Q: The target is the bacterial ribonuclease VapC: MRFIDTNVLLYAISRDRHEREKGRRANEILADRDLAVSVQVLQEFYVQATRSSRPDPISHEQAVGLVESFMRFPVAPITAELMLAAFATGRRFRVSYWDAAILEAARSLGCDVVLSEDLSTDENYAGVRVVNPFAAKE

The starting binder is a nanobody: EVQLVESGGGLVQPGGSLTLSCAASGFTDYPLAMAWYRQAPGKKRELVAYILTEIYKKYMKSVKGRFTISRDNAKNSVYLQMNSLRAEDTAVYYCAASEGSDELSYWGQGTLVTVSS

Predicted starting complex, target first:
């Protein structure tokens, strides 16, 4: 089961032609059923997708419809236990709290892979590996 | 200039299948939302199926489970697979698209589907 970071979801709705290939790739990934997200990811998606400063924001109704569709995947809740685990992970691996929270959300659902452009790629965070799905293969 | 061109309509027997296609051109990039509407003679145009990216799909109640909307962003195309067709599905089918709002502001000319025993 692969955990999906917010930026993958945002590429799936991007209308920027410079992001066309990432958008295509993101939509291809999201056709898979063996995926997971967290409440944090869905919250960030809603805010970023509907923000009036975005060049082409989607409507509230469109964003809610997409969030409801993403909830077909397992969704990690924001809990005190998750927060405490994220404090420890952020300290151990010297990553930001928010990155540590994504890693611990993935771990809490039994994901061994996080798909993200923004986290360090190919790092193993105590059994959770980060993969950039948009990186060109060498 | 944005253009939407429907194809795939025709005459089919009840229980049969058809695939409608809509080719979109003139958009700067992928249309965010695309939809199929239909209008039977003497009736109001009604939403049949809606797709937002490849992710969120919505169907009218009477077609859910029989019709499938899909899209191919490489071809800028949207499709409506219609199975288990009924006489009540007879209508002109219209493709519609938006370019960044809820409002579907671009429309095709329509393609006729006739379901007749």
């Amino acid at each position: 089961m692969r955990f999906i970071d917010t930026n993958v979801l945002l590429y799936a709705i991007s209308r920027d032609r410079h992001e066309r290939e990432k958008g295509r790739r993101a939509n291809e990934i999201l056709a898979d059923r063996d995926l997971a997200v967290s409440v944090q990811v869905l919250q960030e998606f809603y805010v970023q997708a509907t923000r009036s400063s975005r060049p082409d924001p989607i409507s509230h109704e469109q964003a809610v419809g997409l969030v409801e569709s993403f909830m077909r995947f397992p969704v990690a809740p924001i809990t005190a236990e998750l927060m405490l685990a994220a404090f420890a992970t952020g300290r151990r691996f010297r990553v930001s709290y928010w990155d540590a929270a994504i890693l611990e959300a993935a771990r809490s659902l039994g994901c061994d892979v996080v798909l993200s452009e923004d986290l360090s790629t190919d790092e193993n965070y105590a059994g959770v590996r980060v993969v950039n799905p948009f990186a060109a293969k060498e | 200039e944005v253009q939407l061109v429907e194809s795939g309509g025709g005459l089919v027997q009840p229980g049969g299948s058809l695939t409608l296609s809509c080719a979109a051109s003139g958009f700067t990039d992928y249309p965010l939302a695309m939809a199929w509407y239909r209008q039977a003679p003497g009736k109001k145009r009604e939403l049949v199926a809606y797709i937002l990216t490849e992710i969120y799909k919505k169907y009218m109640k009477s077609v859910k489970g029989r019709f499938t909307i899909s899209r191919d962003n490489a071809k800028n195309s949207v499709y409506l697979q219609m199975n288990s067709l009924r006489a009540e599905d007879t209508a002109v089918y219209y493709c519609a698209a938006s370019e960044g709002s809820d409002e579907l502001s671009y429309w095709g000319q329509g393609t006729l589907v006739t379901v007749s025993s």

Where do they meet?

A: On a mostly helical surface, where the target's hydrophobic A12, I13, L30, L66 and F70 lie among polar residues such as R15, R20, N27 and Q62. Numbering is sequential along each chain, with no antibody scheme. Every structure and effect described here is computed rather than measured.

Q: In the binder's CDR1, D29 forms a salt bridge with target R20, rests against R17 and hydrogen-bonds to its backbone. Does the D29W variant weaken or strengthen the association?

A: It is predicted to weaken it relative to the parent, meaning the best design so far. The variant cannot be placed reliably on the target. Tryptophan probably suits this arginine-rich patch poorly because it removes the negative charge and adds bulk.

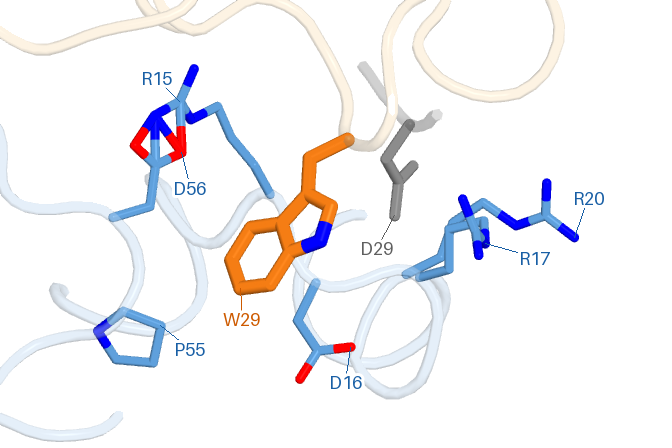
D29W near target R15, R17 and R20, with the old side chain gray, the new one orange and target residues blue. These views use one predicted model apiece and draw its polar contacts as dashes; the description keeps to bonds found in a majority of the models.

Q: Y50, in the binder's CDR2, only grazes target Q62. How does Y50N affect recognition?

A: Predicted recognition suffers, and the binder's position becomes uncertain. So faint a contact hardly explains this, though asparagine may be too short to reach Q62.

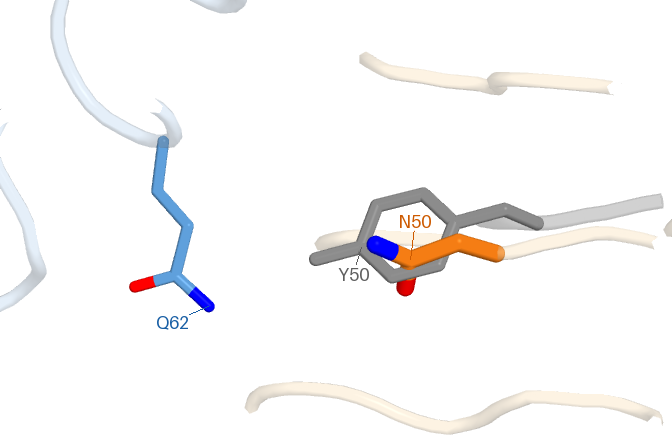
Y50N beside target Q62.

Q: Binder T53, also in CDR2, sits against target I13. Does T53H improve binding, or is it a liability?

A: It's a predicted liability, with no dependable arrangement to inspect. A rigid, fairly polar ring may fit awkwardly beside that isoleucine.

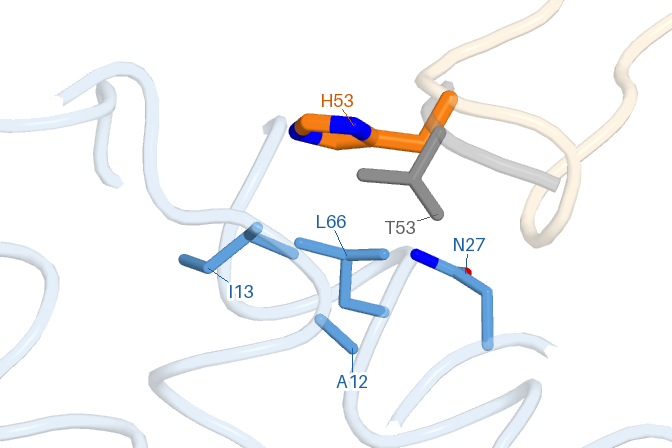
T53H among target A12, I13, N27 and L66.

Q: In the binder's CDR3, S101 hydrogen-bonds through its backbone to target Q62. Would you expect S101I to help engagement?

A: No, it is expected to hinder engagement severely, and the new contacts are unclear. Isoleucine has the same backbone groups, so the likelier problem is a bulky, nonpolar side chain displacing the loop.

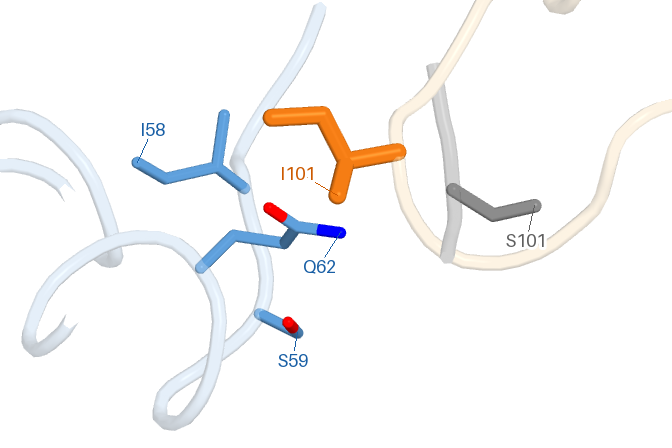
S101I with target I58, S59 and Q62.

Q: Back at binder T53, next to target I13, does T53K weaken the interaction?

A: No, the computed interaction is essentially unaffected, and the parent keeps threonine. Lysine also lies against I13. Unlike a histidine ring, its flexible hydrocarbon stem can probably supply that contact while steering the polar end away.

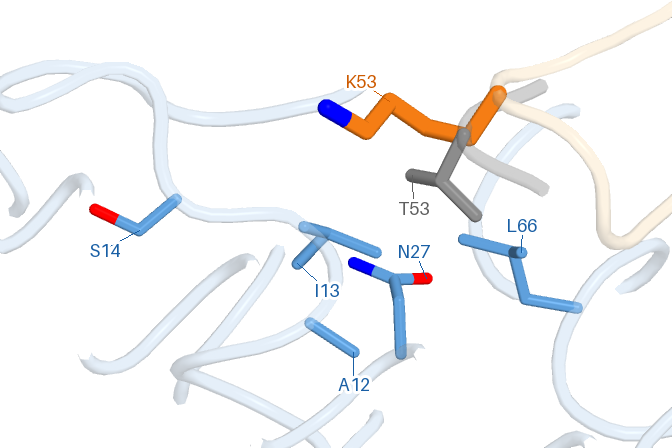
T53K near target A12, I13, S14, N27 and L66.

Q: Y56, in the binder's CDR2, lies over target G65. Does Y56T weaken or strengthen the association?

A: It weakens the predicted association greatly, leaving no convincing placement. Glycine exposes a flat stretch of helix that an aromatic ring can cover, and threonine is probably too small to do so.

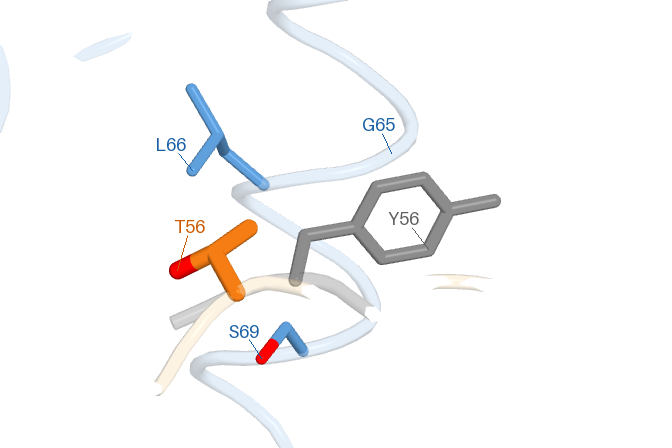
Y56T alongside target G65, L66 and S69.

Q: L32, in the binder's CDR1, nestles against target I13 and R15. What does L32N do to recognition?

A: Recognition is predicted to suffer, and where the variant sits is unresolved. Asparagine is similar in size but polar, so it presumably makes a poorer partner for isoleucine and the hydrocarbon part of arginine.

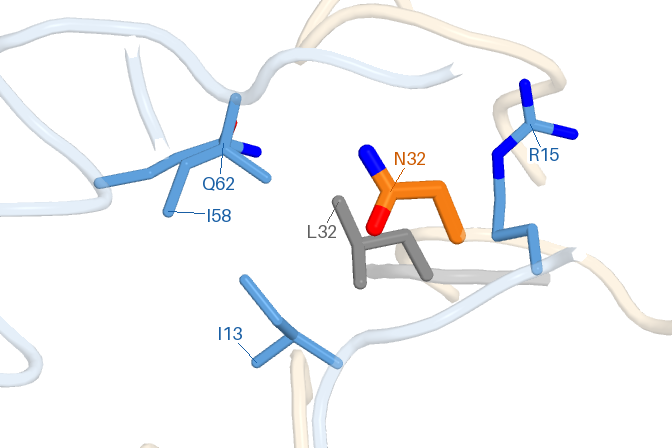
L32N with target I13, R15, I58 and Q62.

Q: Binder L52, in CDR2, presses on target Q62 and L66. Is L52N an improvement or a liability?

A: A serious liability for predicted binding. No trustworthy geometry emerges, but the likely cost is trading a leucine-to-leucine contact for an amide that is unfavorable to bury.

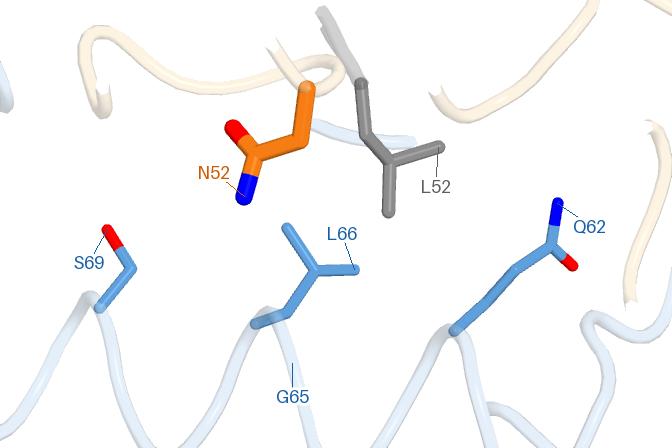
L52N facing target Q62, G65, L66 and S69.

Q: In the same loop, binder I55 contacts target L66 and F70, and its backbone hydrogen-bonds to S69. Would you expect I55W to help the binder engage?

A: No, the prediction is that it hinders engagement, with no well-defined fit. Tryptophan is hydrophobic too, which suggests that size and shape matter on this patch.

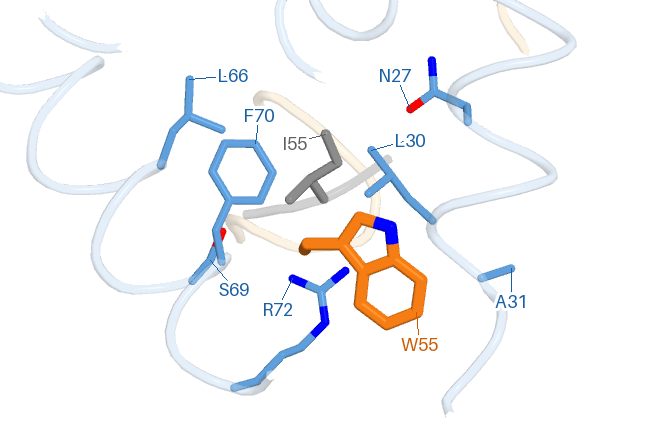
I55W near target L30, L66, S69 and F70.

Q: Its CDR2 neighbor, binder E54, just brushes target N27. Does E54H weaken the interaction?

A: No, the modelled interaction tightens, and this variant becomes the parent. H54 settles against N27, perhaps because a largely neutral ring sheds water more easily than a carboxylate. Elsewhere, binder D29 gains packing against target R20 and the backbone of binder Y30 gains a hydrogen bond to target R15, while binder T53 eases away from target I13.

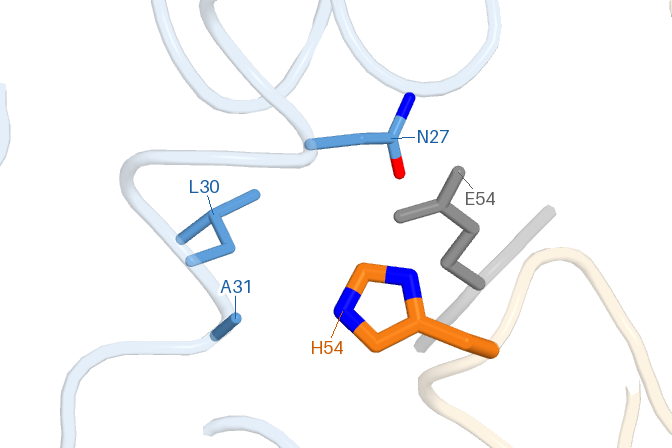
E54H beside target N27, L30 and A31.

Q: In this parent, binder T53 only skims target A12, I13, N27 and L66. Does T53I weaken or strengthen the association?

A: It strengthens the predicted association greatly, and joins E54H in the parent. I53 fits against A12, I13 and L66. Isoleucine keeps threonine's branching near the backbone but swaps the hydroxyl for a larger, nonpolar group, which plausibly fills this hydrophobic hollow.

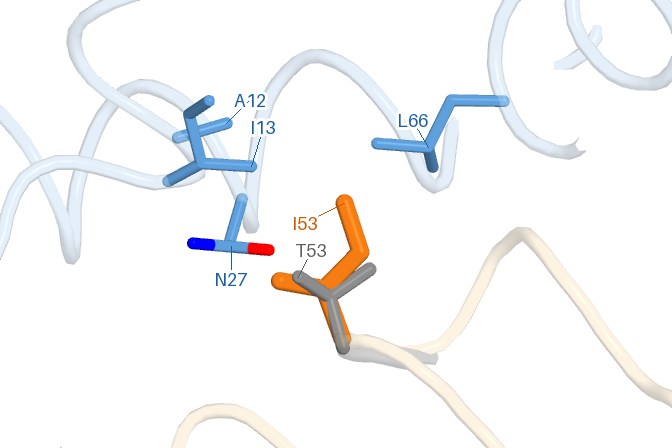
T53I among target A12, I13, N27 and L66.

Q: Binder S101 now hydrogen-bonds to the backbone of target P57 and touches I58, while its own backbone still bonds to Q62. What is the effect of S101F on recognition?

A: Computed recognition suffers badly. F101 makes only glancing contact with target D56 and Q62. Binder D29 shifts its salt bridge from target R24 to R20, binder Y30 leaves R24, and binder E99 loses its backbone hydrogen bond to target R15. As with isoleucine, a large nonpolar group seems to unseat a loop that small, polar serine holds close.

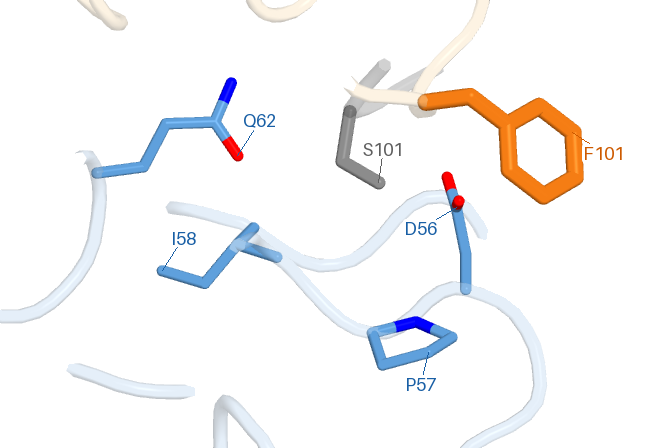
S101F with target D56, P57, I58 and Q62.

Q: Binder Y50 hydrogen-bonds to target Q62 in the current parent. Does Y50H improve binding, or is it a liability?

A: It's predicted to be a major liability. Histidine scarcely reaches Q62, the hydrogen bond disappears, and binder Y30 loses contact with target R24. Both histidine and asparagine can form hydrogen bonds, so tyrosine's advantage is probably its length.

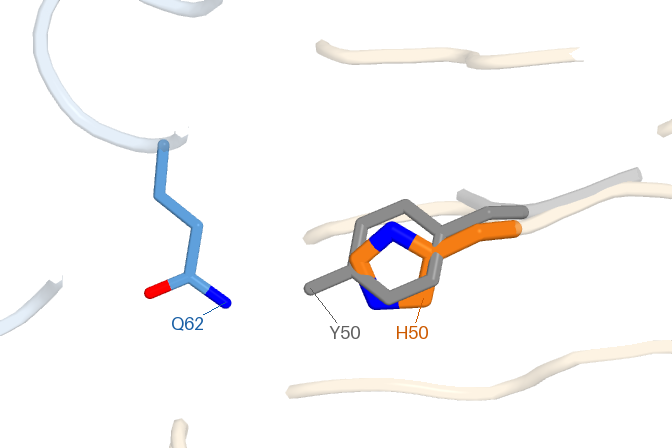
Y50H beside target Q62.

Q: Binder H54 now leans on target N27 and L30. Would you expect the reverse replacement, H54E, to help engagement?

A: No, it is expected to hinder it. Glutamate only lightly touches target N27 and A31, and binder Y30 again parts from target R24. Histidine therefore appears to contribute even with I53 present, likely through the packing of its ring.

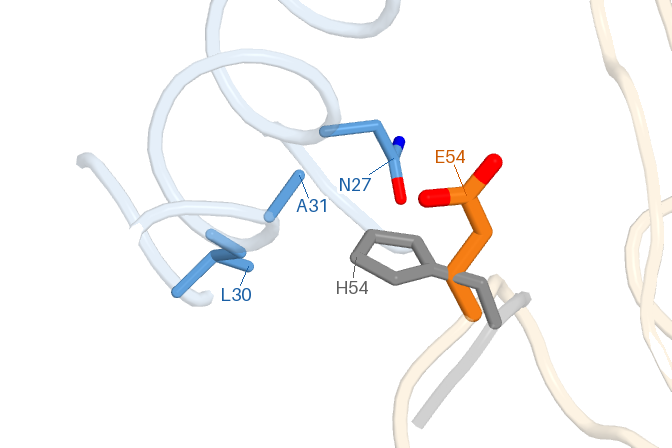
H54E near target N27, L30 and A31.

Q: Binder I53 is tucked against target A12, I13 and L66. Does I53M weaken the interaction?

A: Yes, the predicted interaction weakens sharply, and the binder has no clear position. Hydrophobicity alone seems insufficient. A long, flexible chain may stand in for threonine, as lysine does, without matching isoleucine's compact, branched fit.

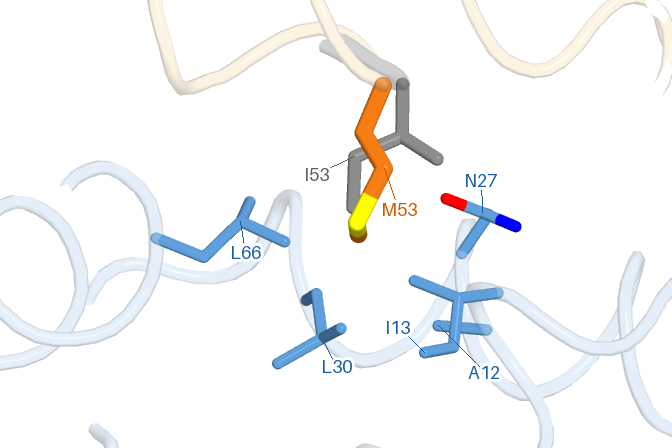
I53M among target A12, I13, N27, L30 and L66.

Q: Which design comes out best overall?

A: The one carrying T53I and E54H. It is predicted to bind far better than the starting nanobody, though confidence in its interface is only moderate. Its sequence is: EVQLVESGGGLVQPGGSLTLSCAASGFTDYPLAMAWYRQAPGKKRELVAYILIHIYKKYMKSVKGRFTISRDNAKNSVYLQMNSLRAEDTAVYYCAASEGSDELSYWGQGTLVTVSS

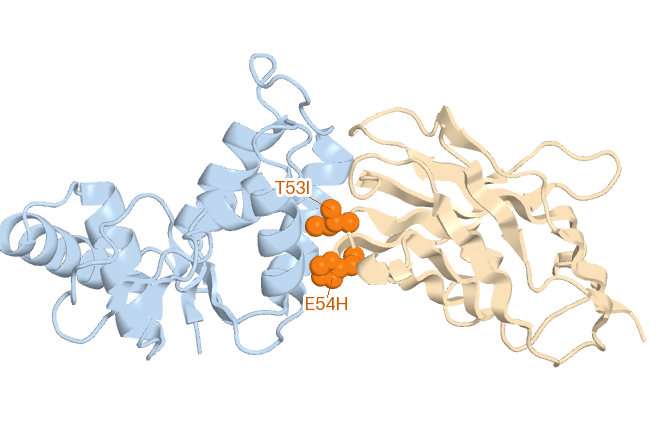
The whole final complex, with the target pale blue, the binder pale orange and the side chains from T53I and E54H as orange spheres.

Q: What does this target want from a binder?

A: The predictions favor a hydrophobic CDR2 core gathered around target L66. On the binder, that means leucine at 52, isoleucine at 53 to reach target A12 and I13, isoleucine at 55 against target F70, and tyrosine at 56 over target G65. Binder L32 extends this surface to target I13, and histidine at 54 suits target N27 and L30 better than glutamate does.

Around that core, they favor polar side chains of matching charge and reach: an acidic binder D29 near the target's arginines, a long Y50 to bond with target Q62, and a small S101 close to target P57 and I58. Binder K58 also forms a salt bridge with target E61, and the backbones of binder Y30 and E99 bond to target R15, though no variant tests those positions.

The binder replacements they disfavor are bulky hydrophobic groups at 29 or 101, tryptophan at 55, polar amides at 32 or 52, shorter side chains at 50 or 56, and histidine or methionine at 53.